# Nanobody variants against an SCP domain-containing protein

Target, an SCP domain-containing protein: MKTKLYSALVFCVLLLTTTSCSSDGSDAAPVPELPATSENIENYTYKDNETETLKLINEYRVDKGLSSLQVSNYISLKCSQHNQYMIANKKLSHDNFESRSADITKTLNAISVGENLAFNYTTPQAALTGWVNSPPHLEILVGNYSHFGIAISVDSSTGKNYYTTIFAKL

Starting nanobody, numbered sequentially along the chain: EVQLVESGGGLVQPGGSLTLSCAASGFTFSSYIMAWYRQAPGKKRELVAFITIDSRPIYMDSVKGRFTISRDNAKNSVYLQMNSLRAEDTAVYYCAAVDPESDEPSWGQGTLVTVSS

The predicted pose of the binder on its target:
């Protein structure tokens, strides 16, 4: 089994650097995570921007002569859990990727896993453009995968969003 | 400290060829992704091509089939062979060194390529 652990380049758009960190209380109890039960996986729902980002990624891949990827609710649930970790810690990070990758590998019989993150992009197209312009992120976008998932989560204390996308070869 | 020095830019007619070189120092070259970016007047800097640490090249559509990126780890150098040049290839070309574990490229000073009749 090959697991590519690339630290994806973090596009941190610090548009309002002097005021973006004015919120305090970030050490509050962790935001509740959606547990990975059969019901939560079967009833998993996507926001409009999540659906659009999935569509744009697949359009990019097909335009490059690659296969489109199948959406996995399990992978998307794991993306959502990581977004909640990042929001709770005010940190764009691949922290615990080894654990997420191992869990996806065991649960889905994956043979490879890759992860792309983005922070504070206002549109799905802007996030995709950012990934395409970054060699480590582009390598993952065009990688040999079969399935993917996504979550886009807003930190209510800052109004800024986090993207987690995870790709797997099942 | 990462240092990148581009060379090989110049004036060339449409359909012509140029080879850009980037000499690198101050880091473990074989552990970095090496990339070429370009910036045309009034445009944002854009990725052109990159080559992975295991020497696999990846190209943007605008240059695929015309440009070839290569690296020589013994010489700490990355190259961009540019063939069939077009007016829209006119730009300052930048070498970039990307640590896969980092969120910031390191940049060279750039070399100007002008494609004009």
């Amino acid at each position: 089994m090959k697991t590519k652990l690339y630290s994806a380049l973090v596009f941190c758009v610090l548009l309002l650097t002097t005021t973006s960190c004015s919120s305090d209380g970030s050490d509050a109890a962790p935001v509740p995570e959606l547990p990975a039960t059969s019901e939560n996986i079967e009833n998993y729902t996507y926001k409009d921007n999540e659906t659009e980002t999935l569509k744009l990624i697949n359009e990019y891949r097909v335009d490059k002569g690659l296969s489109s990827l199948q959406v996995s609710n399990y992978i998307s649930l794991k993306c959502s859990q990581h977004n909640q970790y990042m929001i709770a810690n005010k940190k764009l990070s691949h922290d615990n990727f080894e654990s997420r990758s191992a869990d996806i590998t065991k649960t889905l019989n994956a043979i490879s896993v890759g992860e792309n993150l983005a922070f504070n992009y206002t549109t799905p197209q802007a996030a995709l453009t950012g990934w395409v312009n970054s060699p480590p992120h582009l390598e993952i976008l065009v990688g040999n995968y079969s399935h993917f998932g996504i979550a886009i989560s807003v930190d209510s204390s800052t109004g800024k969003n986090y993207y987690t996308t995870i790709f797997a070869k099942l | 400290e990462v240092q990148l020095v581009e060379s090989g830019g110049g004036l060339v007619q449409p359909g012509g060829s140029l080879t850009l070189s980037c000499a690198a120092s101050g880091f473990t070259f074989s552990s970095y992704i090496m990339a070429w970016y370009r910036q045309a007047p009034g445009k944002k800097r854009e990725l052109v091509a990159f080559i992975t640490i295991d020497s696999r090249p990846i190209y943007m559509d605008s240059v695929k089939g015309r440009f070839t990126i290569s690296r020589d780890n013994a010489k700490n150098s990355v190259y961009l062979q540019m063939n069939s040049l077009r007016a829209e290839d006119t730009a300052v070309y930048y070498c970039a060194a990307v640590d896969p574990e980092s969120d910031e490229p390191s940049w060279g000073q750039g070399t100007l390529v002008t494609v004009s009749s």

All structures and binding effects here are model predictions, and experiments might show something different.

## The CDR3 loop

Swapping the binder's glutamate 101 to phenylalanine is computed to be strongly unfavorable against the starting design. Glu101 has no stable contact with the target, and the Phe101 variant cannot be placed on the target with confidence. No lost contact explains the result, although an aromatic ring may be a poor substitute for a charged group in this loop.

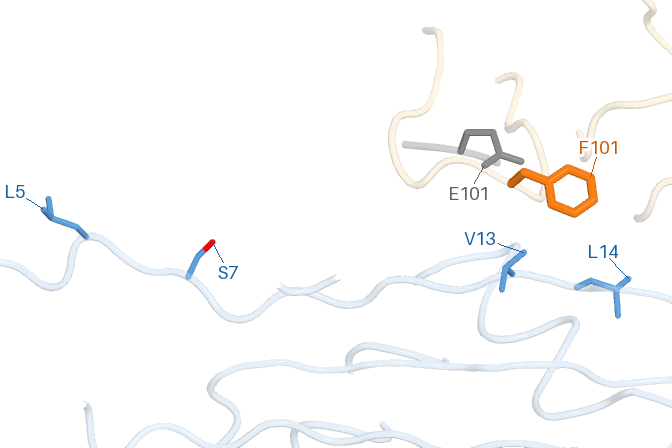
Glutamate 101 to phenylalanine, with the old side chain in gray, the new one in orange, and target Leu5, Ser7, Val13 and Leu14 in blue. Each close-up shows one of several predicted models, with close polar atoms joined by dashes; the text counts only contacts that most of the models share.

One residue earlier, proline 100 to isoleucine is computed to be unfavorable. Pro100 only grazes target Ser7, and the variant has no reliable binding pose to compare it with. The starting design remains the running best.

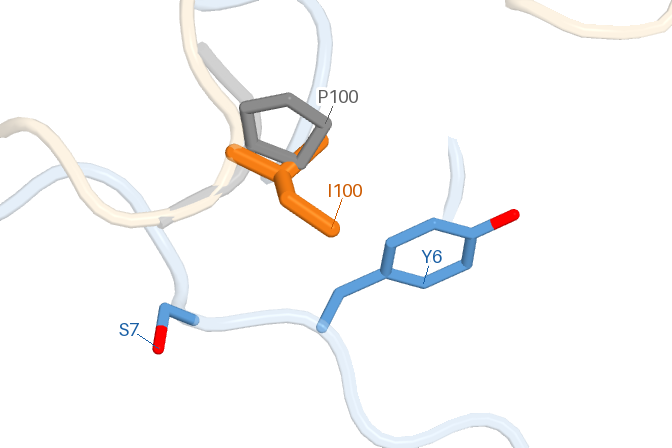
Proline 100 to isoleucine, laid onto the earlier design's pose, near target Tyr6 and Ser7.

Proline 100 to arginine is computed to be strongly favorable, and this variant becomes the running best. In place of proline's light touch on target Ser7, the long, positively charged side chain forms a salt bridge with target Glu139, and binder Ile33 gains packing against target Pro135.

Binder Arg56 gives up its own bridge to Glu139, while target Asn133 loses a backbone hydrogen bond from binder Tyr37 and packing from binder Leu47. The trade suggests that Glu139 is better engaged from CDR3 than from position 56.

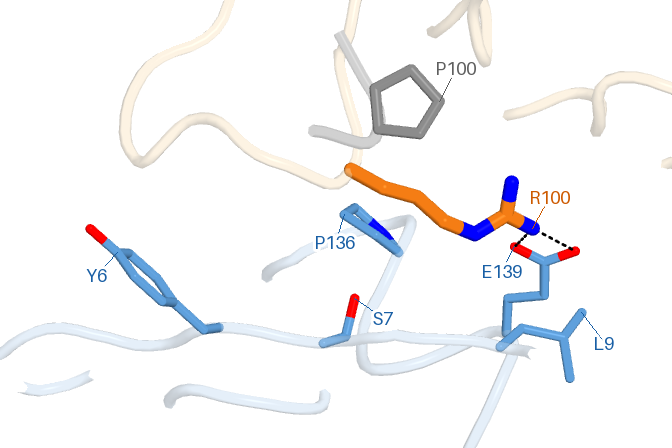
Proline 100 to arginine, with target Tyr6, Ser7, Leu9, Pro136 and Glu139.

## The CDR2 face

With Arg100 carried forward, the binder's phenylalanine 50 to tyrosine is computed to be unfavorable. Both rings lie against target Pro135, Leu138 and Glu139. Tyrosine adds a hydrogen bond to Glu139, and framework contacts with target Asn133 return.

However, Glu139 loses its bridge to binder Arg100 and its packing with binder Thr52, and binder Ile33 leaves target Pro136. The added hydroxyl appears to disrupt more than it contributes.

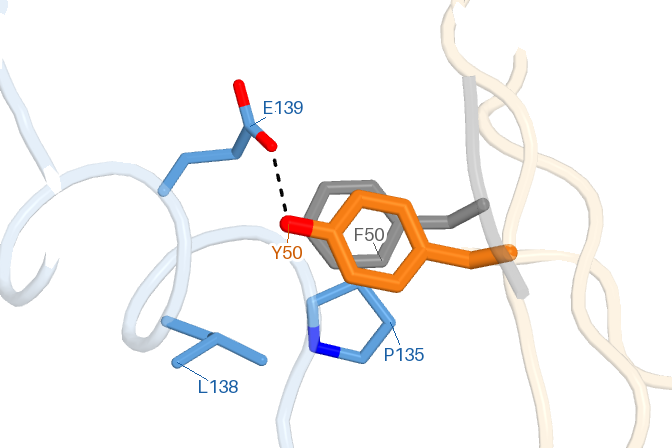
Phenylalanine 50 to tyrosine, beside target Pro135, Leu138 and Glu139.

An unfavorable result is computed for arginine 56 to histidine. In the running best, binder Arg56 only brushes target Glu139 and Val142, and the shorter histidine makes no lasting contact. Binder Tyr37 and Leu47 regain contacts with target Asn133 without making up the difference. A positive charge near Glu139 may be useful even without a salt bridge.

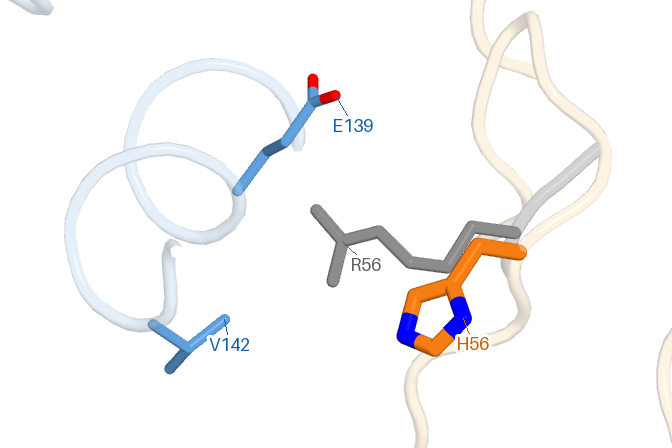
Arginine 56 to histidine, with target Glu139 and Val142.

Shortening the binder's isoleucine 58 to valine is computed to be strongly unfavorable. Both side chains rest against target Leu138, so the contacts do not explain the size of the effect. Valine has one carbon fewer and may fill this hydrophobic contact less completely.

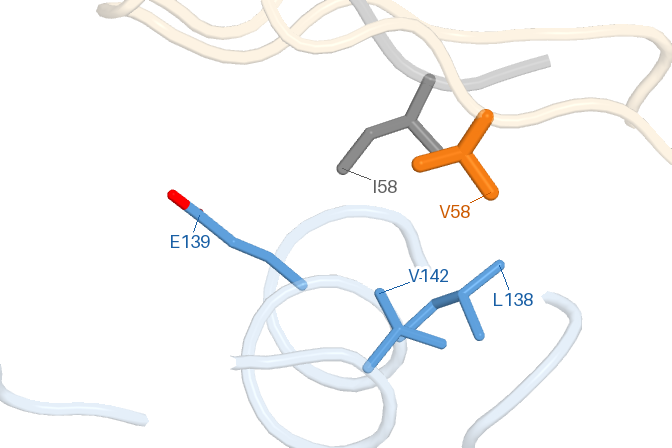
Isoleucine 58 to valine, near target Leu138, Glu139 and Val142.

## CDR3 and CDR2 around target Glu139

Arginine 100 to threonine is computed to be unfavorable. Binder Thr100 makes no bridge to target Glu139, instead packing against target Tyr6 and forming a backbone hydrogen bond with Ser7. Binder Arg56 takes Glu139 back, and Tyr37 and Leu47 regain their contacts with target Asn133. This resembles the starting arrangement and supports the inference that the bridge from position 100 is the more valuable one.

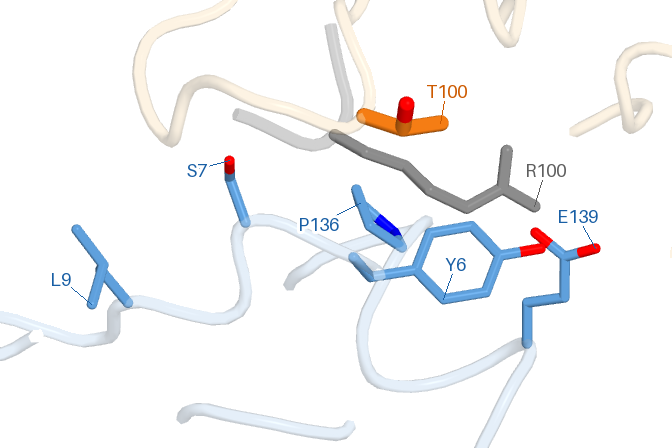
Arginine 100 to threonine, with target Tyr6, Ser7, Leu9, Pro136 and Glu139.

For threonine 52 to tyrosine, in CDR2, the computed effect is strongly unfavorable. The binder's small Thr52 sits against target Glu139, whereas the tyrosine variant yields no dependable pose. A large ring may crowd the place where Phe50 and Arg100 also meet that glutamate.

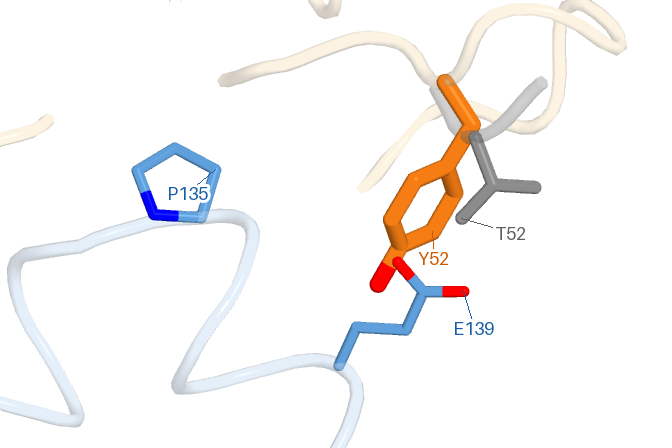
Threonine 52 to tyrosine, beside target Pro135 and Glu139.

## Along CDR3

The binder's proline 105 to serine is computed to be favorable, and Ser105 joins Arg100 in the running best. Neither proline nor serine holds a contact with the target. The change appears at binder Asp103, which gains a hydrogen bond to target Ser134 and packing against Pro136. Removing proline's backbone constraint plausibly lets the loop settle against the start of the target helix.

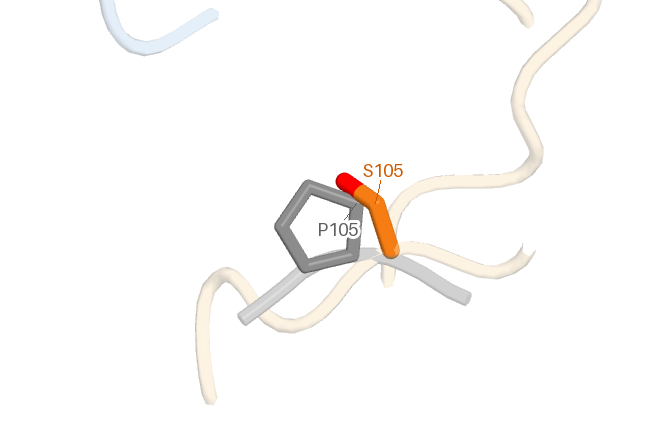
Proline 105 to serine, with no target residue close enough to be drawn.

Against this running best, arginine 100 to tyrosine is computed to be strongly unfavorable. Binder Arg100 now lies along target Leu14 and Pro136 as well as bridging to Glu139, and tyrosine keeps only the Pro136 contact. The binder shifts, its Arg56 picks up Glu139, and its Ile58 comes off target Leu138. A neutral ring apparently replaces only part of what arginine supplies.

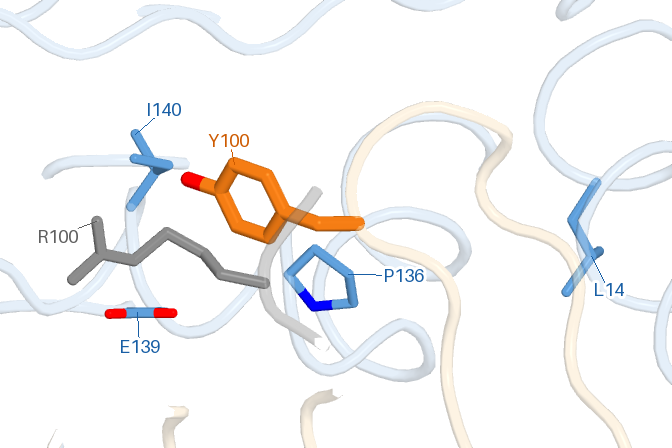
Arginine 100 to tyrosine, with target Leu14, Pro136, Glu139 and Ile140.

## The loops facing the target helix

Phenylalanine 50 to tyrosine, this time alongside Ser105, is computed to be strongly unfavorable. Binder Tyr50 again hydrogen-bonds to target Glu139 and packs against it and Pro135, but the pose moves and target Leu138 loses both this ring and binder Ile58. Binder Thr52 also parts from Glu139.

Renewed framework contacts with target Asn133 do not compensate, nor does separating binder Asp54 from the like-charged Glu139. In both backgrounds, the extra hydrogen bond comes with lost packing on the helix.

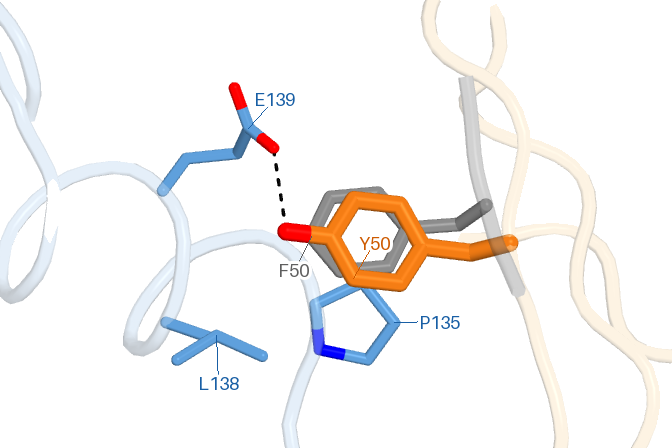
Phenylalanine 50 to tyrosine in the Ser105 background, with target Pro135, Leu138 and Glu139.

Reversing a binder charge, arginine 100 to aspartate, is computed to be strongly unfavorable. The bridge to target Glu139 and the packing against Leu14 and Pro136 disappear. In a shifted pose, Asp100 only skims target Lys4, Tyr6, Ser7 and Ala8. A short acid seems to offer neither the reach nor the charge for this site.

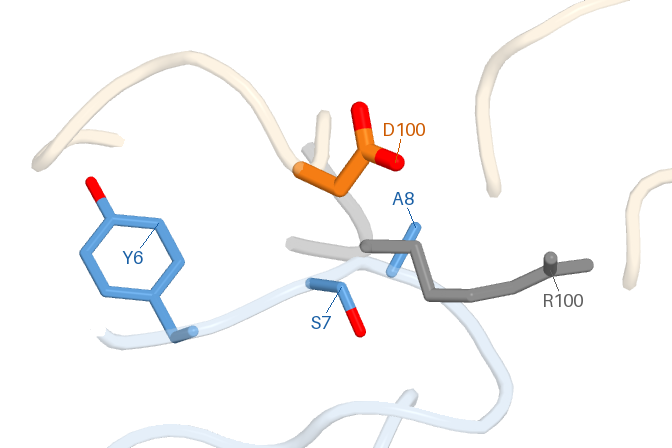
Arginine 100 to aspartate, with the old binder laid onto the new pose, near target Tyr6, Ser7 and Ala8.

The computed outcome for arginine 100 to tryptophan is also strongly unfavorable. The variant has no trustworthy pose, so its contacts cannot be read. Tryptophan offers ample surface for packing, but it cannot form arginine's salt bridge with target Glu139, and its rigid ring may fit poorly where a flexible chain lay.

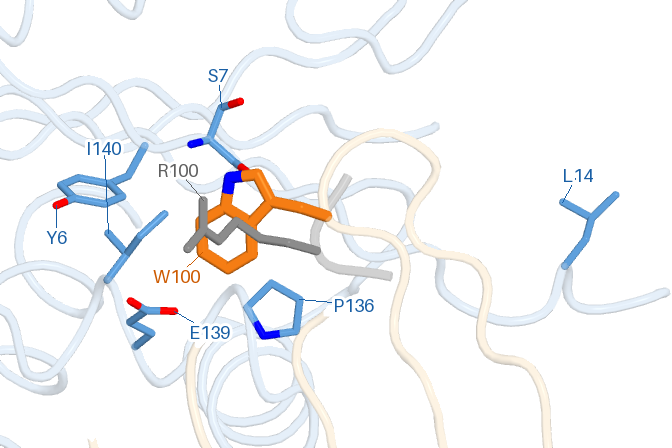
Arginine 100 to tryptophan, with target Tyr6, Ser7, Leu14, Pro136, Glu139 and Ile140.

Further along CDR3, aspartate 103 to isoleucine is computed to be strongly unfavorable. Binder Asp103 hydrogen-bonds to target Ser134 and nestles against Pro136 and His137. Isoleucine's side chain cannot accept that bond and makes only glancing contact with target Tyr6, Leu9, Val10 and Phe11.

New packing of binder Leu47 against target Asn133, and of binder Met60 against target Val132, does not offset the loss. Asp103 probably anchors the loop, which would also account for the benefit of Ser105.

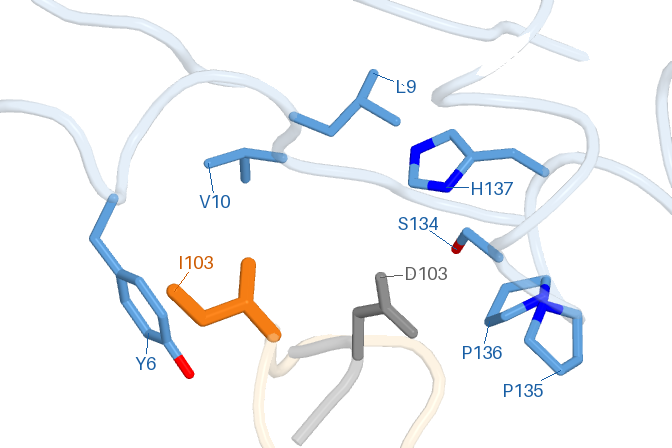
Aspartate 103 to isoleucine, with target Tyr6, Leu9, Val10 and Ser134 through His137.

## CDR2 at target Leu138

Isoleucine 58 to threonine is computed to be strongly unfavorable. Binder Ile58 covers target Leu138 and Val142 in the running best, while the smaller, polar threonine hardly reaches Leu138. The binder repositions: its Thr52 and Asp54 move away from target Glu139, and its Asp103 loses the bond to target Ser134.

The Arg56 bridge and the framework contacts with target Asn133 reappear. Taken with the valine variant, this suggests that position 58 needs isoleucine's full hydrophobic bulk.

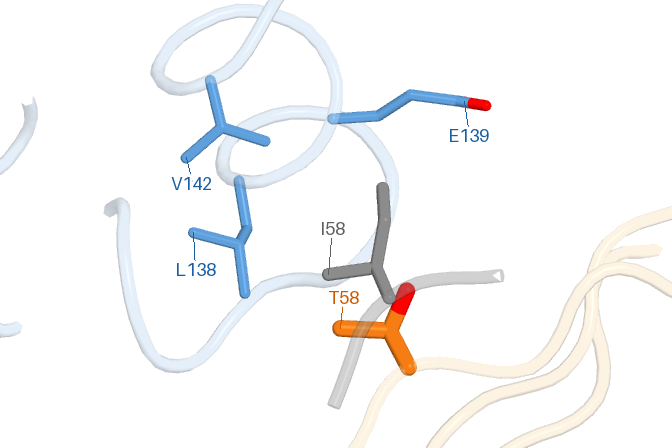
Isoleucine 58 to threonine, near target Leu138, Glu139 and Val142.

Changing the binder's phenylalanine 50 to methionine is computed to be unfavorable. Methionine keeps the same target partners, Pro135, Leu138 and Glu139, and binder Val98 gains contact with Pro135. The contacts alone do not account for the decline, though a flexible chain may fit this surface less firmly than a flat ring.

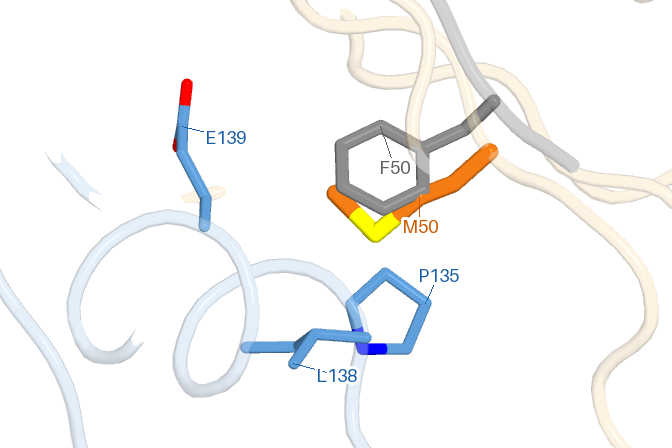
Phenylalanine 50 to methionine, beside target Pro135, Leu138 and Glu139.

With phenylalanine 50 to leucine, the computed effect is strongly unfavorable. Binder Leu50 still meets target Pro135 and Leu138 but no longer reaches Glu139. Binder Leu47, Met60 and Val98 gain packing against target Asn133, Val132 and Pro135, respectively. Since methionine keeps the Glu139 contact and suffers less, reach across the helix seems to matter in addition to hydrophobicity.

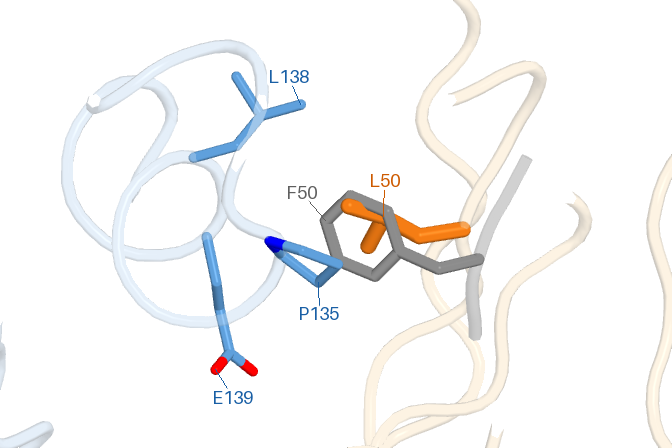
Phenylalanine 50 to leucine, with target Pro135, Leu138 and Glu139.

## CDR3 at target Glu139

Arginine 100 to glutamate is computed to be unfavorable. The binder loses arginine's packing against target Leu14 and Pro136, and a negative charge now sits close to Glu139 in place of the salt bridge. Repulsion is a likely cost. Yet the penalty is smaller than for aspartate, tyrosine or tryptophan, so charge alone does not explain the order at this position.

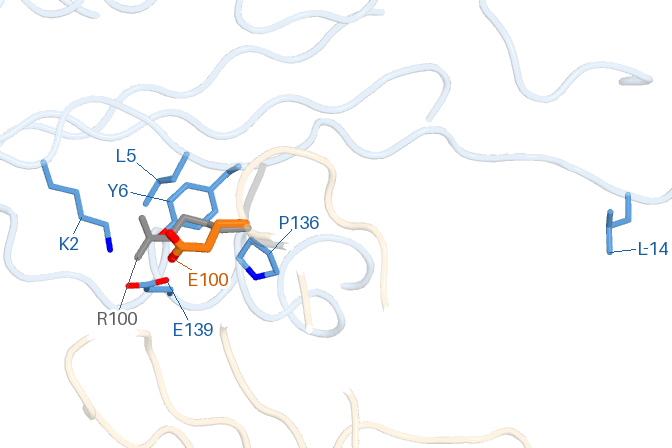
Arginine 100 to glutamate, with target Lys2, Leu5, Tyr6, Leu14, Pro136 and Glu139.

## The whole interface

The best design overall carries proline 100 to arginine and proline 105 to serine. It is computed to be strongly favorable relative to the start, and its interface is predicted with moderate confidence.

Final nanobody: EVQLVESGGGLVQPGGSLTLSCAASGFTFSSYIMAWYRQAPGKKRELVAFITIDSRPIYMDSVKGRFTISRDNAKNSVYLQMNSLRAEDTAVYYCAAVDRESDESSWGQGTLVTVSS

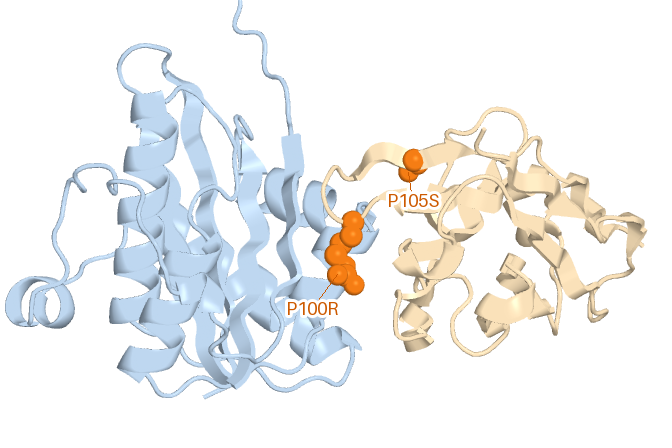
The final complex, with the target in pale blue, the binder in pale orange, and Arg100 and Ser105 as orange spheres.

The predictions favor a binder that grips the target from Ser134 to Val142 with both CDR2 and CDR3. In CDR3, they favor a long, positive Arg100 to pair with target Glu139, and a small hydrogen-bond acceptor, Asp103, for target Ser134. Serine is preferred to proline at 105, probably through its effect on loop shape.

In CDR2, the preference is for an unsubstituted aromatic ring at 50, a small threonine at 52, arginine over histidine at 56, and isoleucine at 58 against target Leu138 and Val142. Binder Ile33, Leu47 and Val98 add hydrophobic packing around target Pro135 and Pro136, and binder Asp61 bridges to target Lys64, though no swap tests these. Also untested are the like-charge pairings of binder Asp54 with target Glu139 and binder Asp61 with target Asp63.

The predictions disfavor acids, aromatic rings or short side chains at 100, a hydroxyl or an aliphatic chain at 50, a bulky ring at 52, smaller residues at 58, and the hydrophobic swaps tried at 101 and 103. Extra framework contact with target Asn133 repeatedly accompanies weaker predicted binding, so the modelled advantage lies in keeping the loops seated on the helix.